# Minibinder contacts on a Chloroflexota SRPBCC protein

This site asks one small binder to satisfy three kinds of chemistry: a strand edge with exposed backbone groups, a helix bristling with arginines, and a greasy patch of leucines and phenylalanines. The target is an SRPBCC family protein from Chloroflexota.

Target sequence: MAEVDLRLFIDAPPERVWEIISDLSGQERWMEDVACLDIVSEVKNGQGAVLDLTSQLFGLPLIHDVMEITKWDAPRELGVVHRGQFTGTAYFRLDSASGGTIFTWFEEFEPPLGPLGELGFALLVGPHLRRVWSKSMRNVKRLAEAGASETAAP

The starting binder has 66 residues, arranged as an extended N-terminal segment and three helices.

Starting sequence: GVVIVEDDGLEAEYAAMSEAERQARDVGIVLYFAAVFPDASPELRRRMADFIERWTARYEEAVRRQ

All structures and effects here come from comparing computed models of the interface, and none is measured. Each mutant is built on the parent sequence, the best design up to that point, and is judged against it.

## The N-terminal segment and the hydrophobic patch

The first mutant combines V5M, L10K and E11W. Binder Val5 pairs its backbone with target Arg7, Leu10 rests on target Arg130 and Arg131, and Glu11 forms salt bridges to target Arg131 and Arg138. Predicted affinity falls sharply, and no reliable pose emerges. Removing an acid and adding a lysine beside these arginines probably creates an electrostatic mismatch.

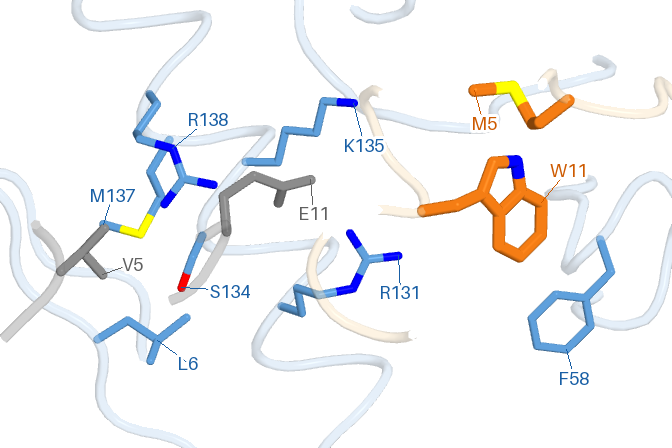
V5M and E11W on the parent's pose near target Arg131, Ser134 and Arg138, with old side chains gray, new ones orange and target residues blue. Only one of the repeated predictions is pictured each time, with dashes for its possible hydrogen bonds; the discussion ignores those that don't recur across predictions.

G1H, I4Q and F37L come next. Binder Gly1 and Ile4 only graze the target's strand, while Phe37 lies against target Gln85, Phe86 and Pro112. The result is a fall in predicted affinity. His1 and Gln4 remain marginal, and Leu37 reaches target Leu62 and Gln85 but misses Phe86 and Pro112, perhaps giving up packing without a polar contact in return.

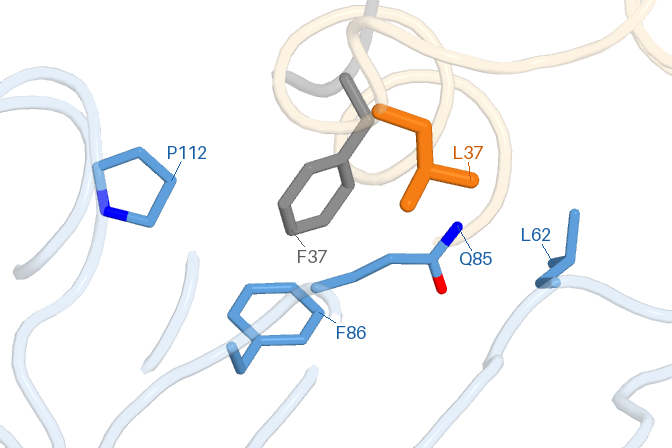
F37L with target Leu62, Gln85, Phe86 and Pro112.

V5N, E11T and L44F alter the binder valine on target Leu8 and Ser134, the salt-bridging glutamate, and a leucine on target Pro61 and Leu62. Predicted affinity falls steeply, with the binder's placement uncertain. Asparagine is a poor match for a leucine neighbor and threonine cannot form a salt bridge, so either could contribute.

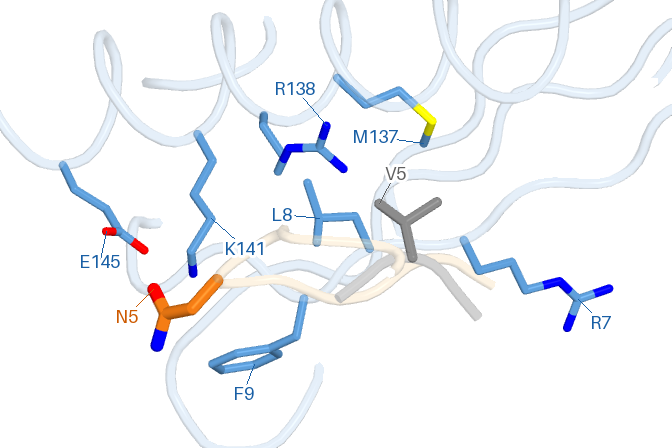
V5N on the parent's pose, with target Arg7, Leu8, Met137 and Arg138.

In the mutant carrying G1P, Y14R and L44A, the binder's loosely held Gly1 changes along with Tyr14, which leans on target Arg131, and Leu44, which covers target Pro61 and Leu62. Predicted affinity falls, and the model settles on no convincing arrangement. Arg14 might repel target Arg131, and alanine offers less hydrophobic surface than leucine.

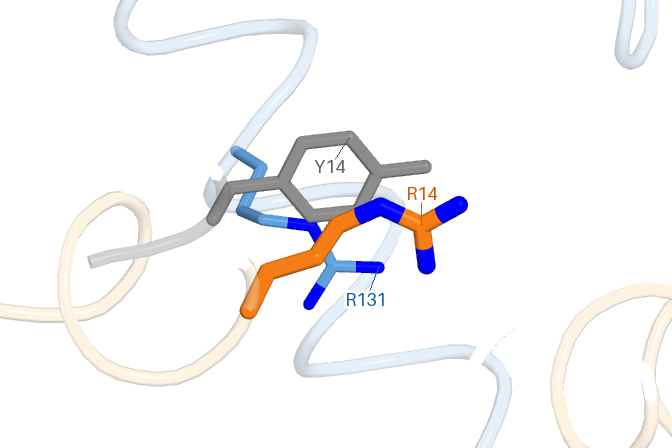
Y14R beside target Arg131.

## Helix 2 and the loop after it

I29V, V36T and F37N are tested together. Binder Ile29 sits among target Phe58, Leu124 and His128, Val36 meets target Pro112 and Leu113, and Phe37 covers target Gln85, Phe86 and Pro112. Here predicted affinity falls. With no trustworthy pose to inspect, one can only suggest that hydrophobic contact is lost without compensation.

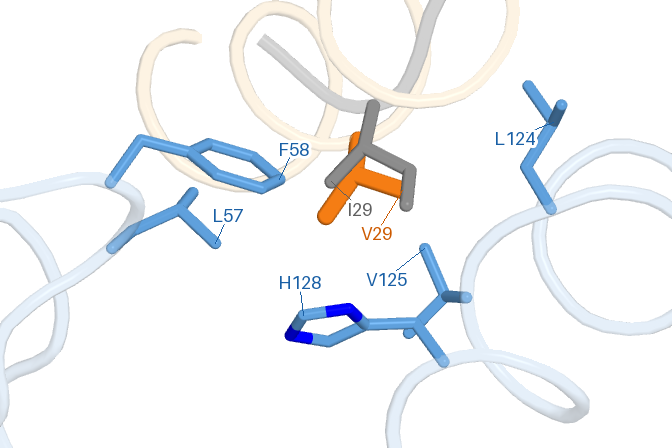
I29V among target Phe58, Leu124, Val125 and His128.

Another mutant pairs V36T with F37D, replacing the same binder valine on target Pro112 and Leu113 and the same ring on target Gln85 and Phe86. Predicted affinity rises, making this the parent sequence. Thr36, similar in shape to valine, keeps its neighbors, and Asp37 hydrogen-bonds to target Gln85. A carboxylate may suit this edge better than leucine or asparagine, although those mutants carry other changes too. V36T also appears in the preceding mutant, so it does not guarantee a gain.

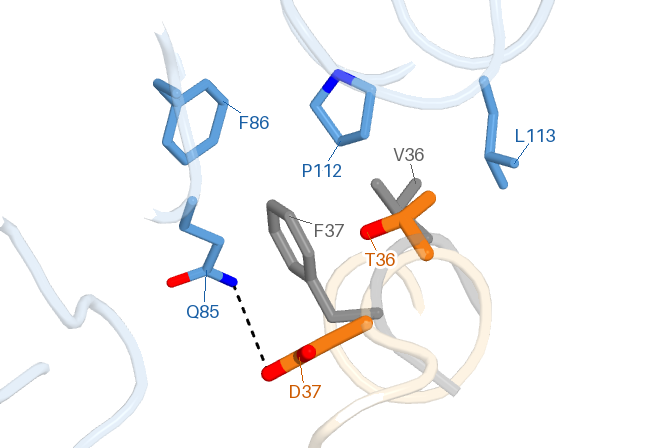
F37D and V36T with target Gln85, Phe86, Pro112 and Leu113.

## Helix 1 and the basic face

L10R and Y14W replace the binder residues lying on target Arg130 and Arg131, respectively. A large fall in predicted affinity follows, and the pose is unreliable. Arg10 would bring positive charge to an already positive surface, and tryptophan may be too bulky for the tyrosine's place.

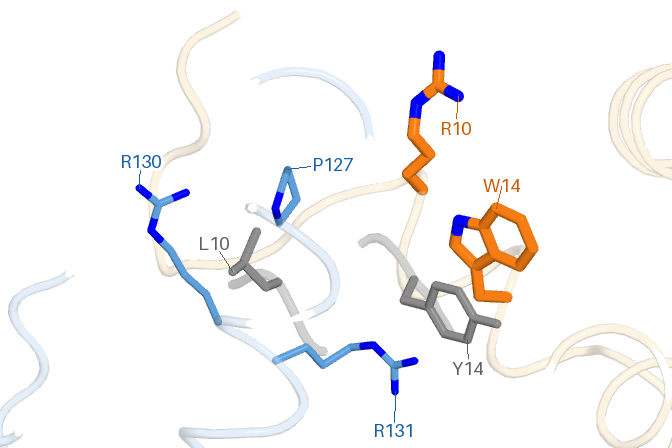
L10R and Y14W on the parent's pose, with target Pro127, Arg130 and Arg131.

G1P, D8E and E11Q involve binder Gly1 and Asp8, which brush target Asp5 and Ser134, and Glu11, now salt-bridged to target Arg131 and Lys135. Predicted affinity falls a long way, again without a dependable pose. Glutamine keeps glutamate's size but lacks its charge. Every mutant that removes this acid fares badly, which suggests that the charge matters, though it is never changed alone.

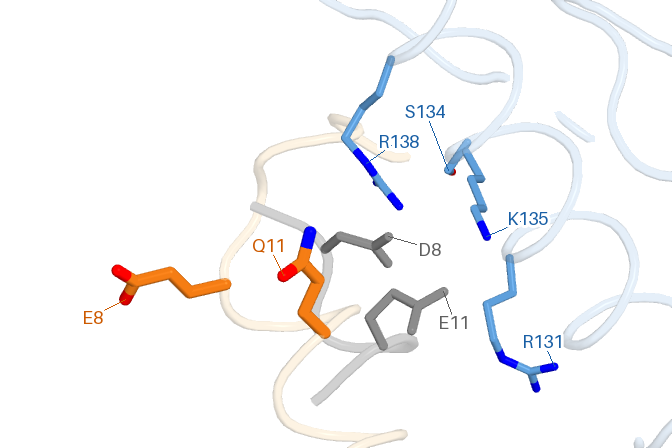
E11Q and D8E near target Arg131, Ser134, Lys135 and Arg138.

## Helices 2 and 3 around the patch

R25L, I29T and W55R form the next set. Binder Arg25 hardly reaches target Pro127 and His128, Ile29 contacts target Phe58, Leu124 and His128, and Trp55 has no lasting partner. Predicted affinity rises, and all three pass into the parent sequence. Leu25 settles on target Leu124 and His128, while Thr29 hydrogen-bonds to target His128 and the Leu124 backbone. Arg55 stays out of contact. The likely benefit is better packing plus a hydroxyl that valine at position 29 could not supply.

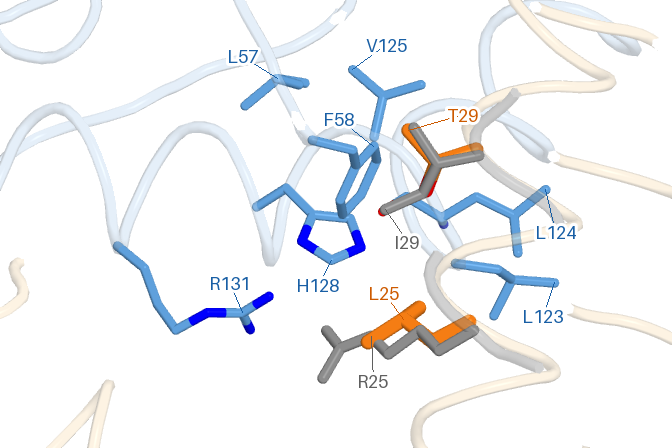
I29T and R25L with target Phe58, Leu124, Val125 and His128.

Of the positions in Q23F, E43D and R47Q, only binder Arg47 engages the target, bonding to the backbone of its Gly59 and lying along its Leu60. Again predicted affinity rises, and the mutant becomes the parent sequence. Gln47 merely skims target Leu60 and Pro61, and Phe23 and Asp43 make no persistent contact. Binder Tyr32 regains a hydrogen bond to the target's Gly117 backbone, but the contacts do not really explain the gain.

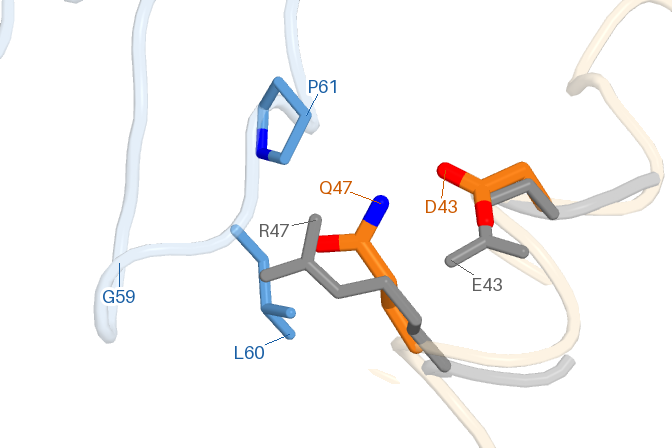
R47Q and E43D with target Gly59, Leu60 and Pro61.

## The strand edge and the middle of helix 2

E6D, D8N and A35W change binder Glu6, which touches target Leu8 and bonds to the Phe9 backbone, Asp8, at the fringe of target Arg138, and the uninvolved Ala35. Predicted affinity holds about level, so the parent sequence stays. Asp6 preserves the old contacts, Asn8 hydrogen-bonds to target Arg138, and Trp35 reaches target Leu113 and Leu116. Binder Val5 loses target Met137, which may offset these additions.

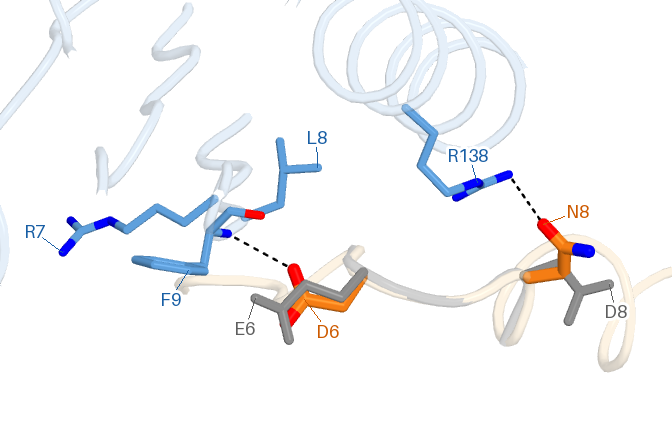
E6D and D8N with target Leu8, Phe9 and Arg138.

With E6I, L25P and G28M, binder Glu6 is replaced again, along with Leu25, on target Leu124, Pro127 and His128, and Gly28, just within reach of target Leu124. Predicted affinity falls heavily. Met28 gains packing on that leucine, but Ile6 disengages, Pro25 keeps almost no contact, and binder Val3 loses its backbone bond to target Asp5. Proline probably also distorts helix 2.

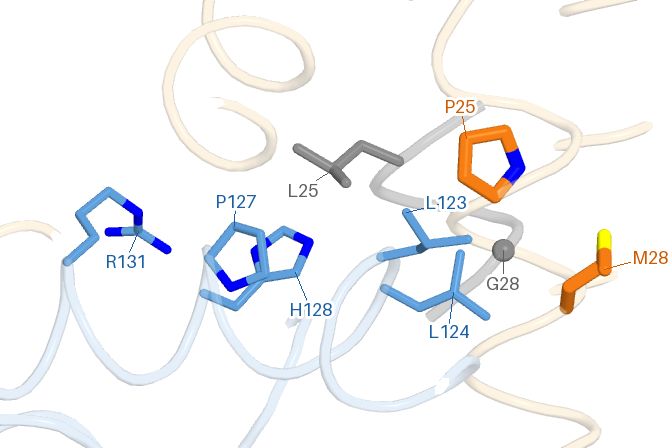
L25P and G28M with target Leu124, Pro127 and His128.

V3A and L44N act on binder Val3, which pairs with target Asp5 and Arg7 and packs against Leu6, and on Leu44, which rests on target Pro61. This time predicted affinity falls. Ala3 keeps the backbone pairing without the packing, and Asn44 trades hydrophobic contact for a hydrogen bond to the target's Pro61 backbone. Polar bonds alone seem insufficient at these spots.

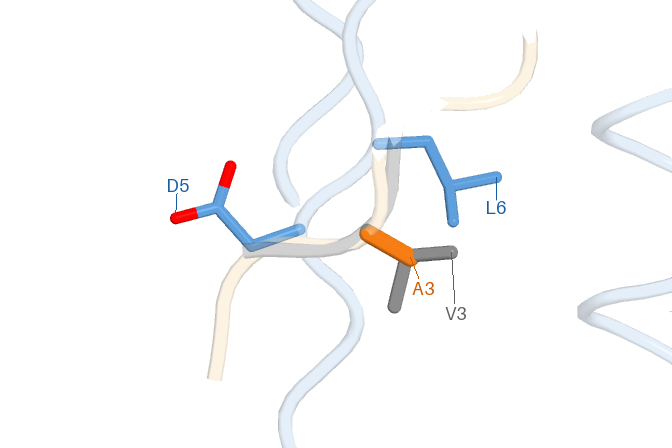
V3A beside target Asp5 and Leu6.

G28Q and Y32R concern the binder's marginal Gly28 and its Tyr32, which bonds to the target's Gly117 backbone and lies over target Gly120, Phe121 and Val125. The fall in predicted affinity is large. Gln28 finds no partner, Arg32 turns toward target Leu113 and Leu116, and binder Thr29 loses its bond to the target's Leu124 backbone. Glycines leave a shallow surface on the target helix, which a flat ring probably covers better than a flexible, charged chain.

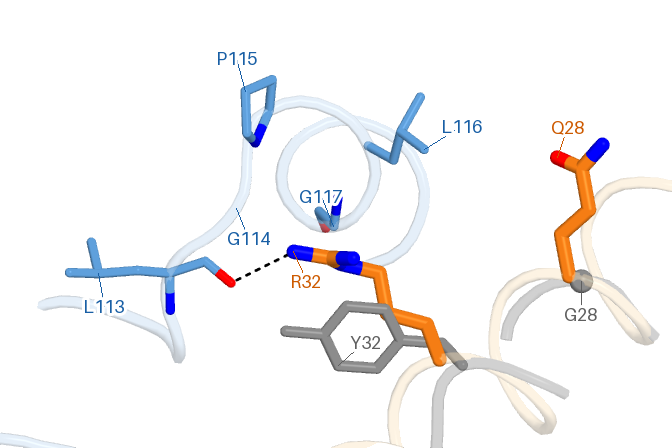
Y32R and G28Q, with the old binder laid onto the new pose, near target Leu113, Leu116 and Gly117.

## Side chains along the target's long helix

G1E and L10N replace the binder's peripheral Gly1 and the leucine on target Arg130 and Arg131. Predicted affinity falls. Glu1 scarcely contacts target Glu3, Asn10 only grazes the arginines, and binder Val3 loses its backbone bond to target Arg7. Leucine likely suits the nonpolar stems of arginine side chains better than a short amide does.

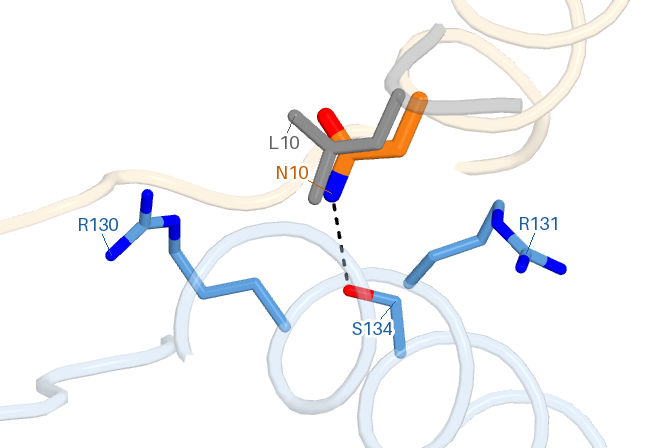
L10N with target Arg130, Arg131 and Ser134.

L10I and F33M change that same binder leucine and the ring set among target Leu62, Ile63, Phe86 and Val125. Both are conservative, and predicted affinity falls. Ile10 retains only target Arg131, and Met33 only target Leu62 and Phe86, suggesting that shape matters as well as hydrophobicity.

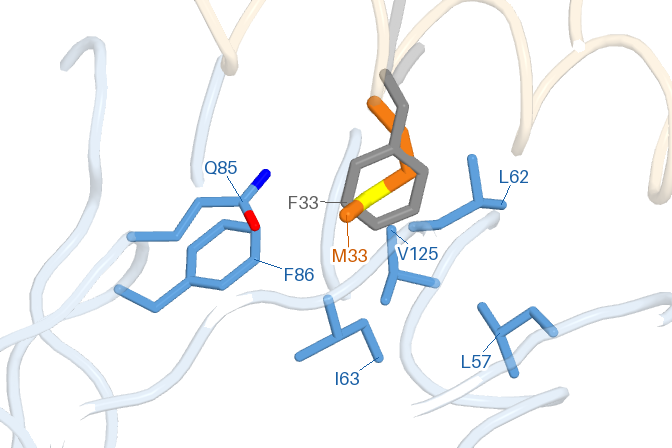
F33M among target Leu62, Ile63, Phe86 and Val125.

Y14F, L25R and D26E affect binder Tyr14 on target Arg131, Leu25 on target Leu124, Pro127 and His128, and Asp26, which touches target Phe58 and hydrogen-bonds to His128. The mutant shows a fall in predicted affinity. Phe14 extends to target Pro127 and His128, but Arg25 makes only glancing contact and the longer Glu26 loses the hydrogen bond. This fits a preference for leucine at 25 without isolating it.

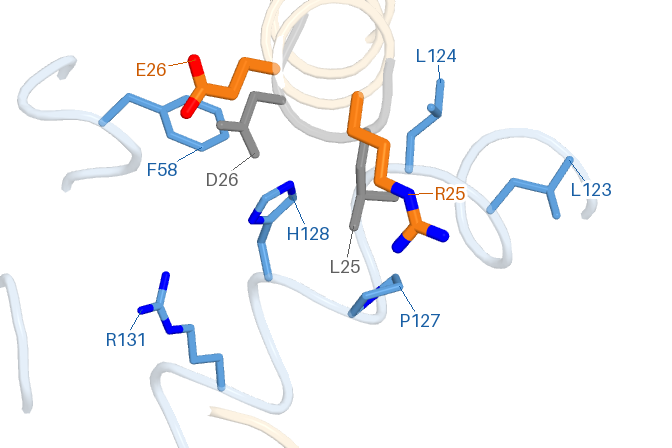
L25R and D26E with target Phe58, Leu124, Pro127 and His128.

V2R, L25Q and T29H replace binder Val2, on target Asp5 and Arg7, plus Leu25 and Thr29, which flank target Leu124 and His128. Predicted affinity falls markedly. Arg2 forms a salt bridge to target Asp5 but approaches the like-charged Arg7, and Gln25 keeps only target Leu124. His29 retains threonine's contacts and adds target Leu57, so repulsion and lost packing at 25 are the more evident explanations.

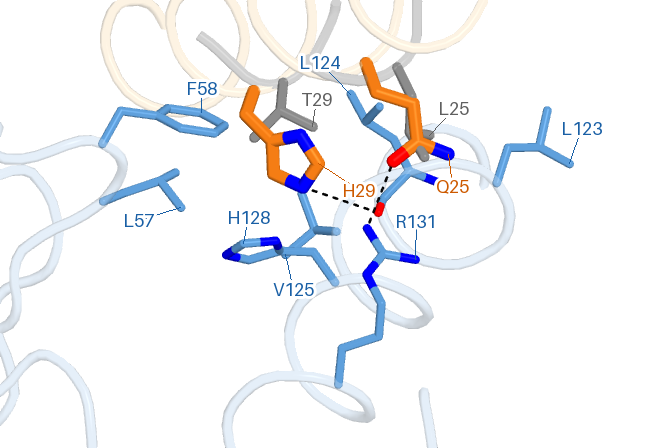
T29H and L25Q with target Leu57, Phe58, Leu124 and His128.

## What the target asks of a binder

The best design carries Q23F, R25L, I29T, V36T, F37D, E43D, R47Q and W55R. Its predicted affinity is far above that of the start, and its interface is modelled with confidence.

Final sequence: GVVIVEDDGLEAEYAAMSEAERFALDVGTVLYFAATDPDASPDLRRQMADFIERRTARYEEAVRRQ

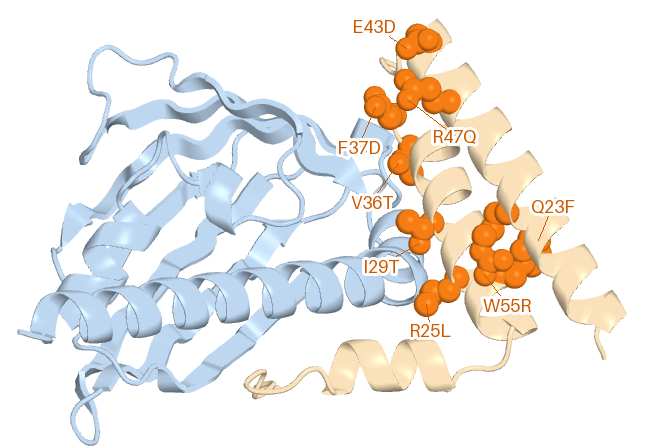
The whole final complex, with the target pale blue, the binder pale orange, and side chains that differ from the start as orange spheres.

At the strand edge, the predictions favor backbone pairing with target Asp5 and Arg7, supported by binder Val3 and Val5 against target Leu6 and Leu8. On the basic face, they favor an acid at binder position 11, with Leu10 and Tyr14 lying along target Arg130 and Arg131.

Around target Leu124 and His128, the preferred binder residues are leucine at 25 and the short hydrogen-bonding Asp26 and Thr29. Binder Tyr32 and Phe33 supply rings for the target's glycine-lined surface and hydrophobic patch, while Val30, Leu44, Met48 and Phe51 cover the target stretch from Phe58 to Leu62. The rim accepts polar residues at binder positions 36 and 37, although Asp37 keeps no steady contact in the final model.

The predictions argue against positive charge beside the target's arginines, neutralizing binder Glu11, proline within helix 2, and trading well-fitted hydrophobic side chains for smaller or more flexible ones. Because the substitutions come in groups, these preferences remain inferences from the overall pattern.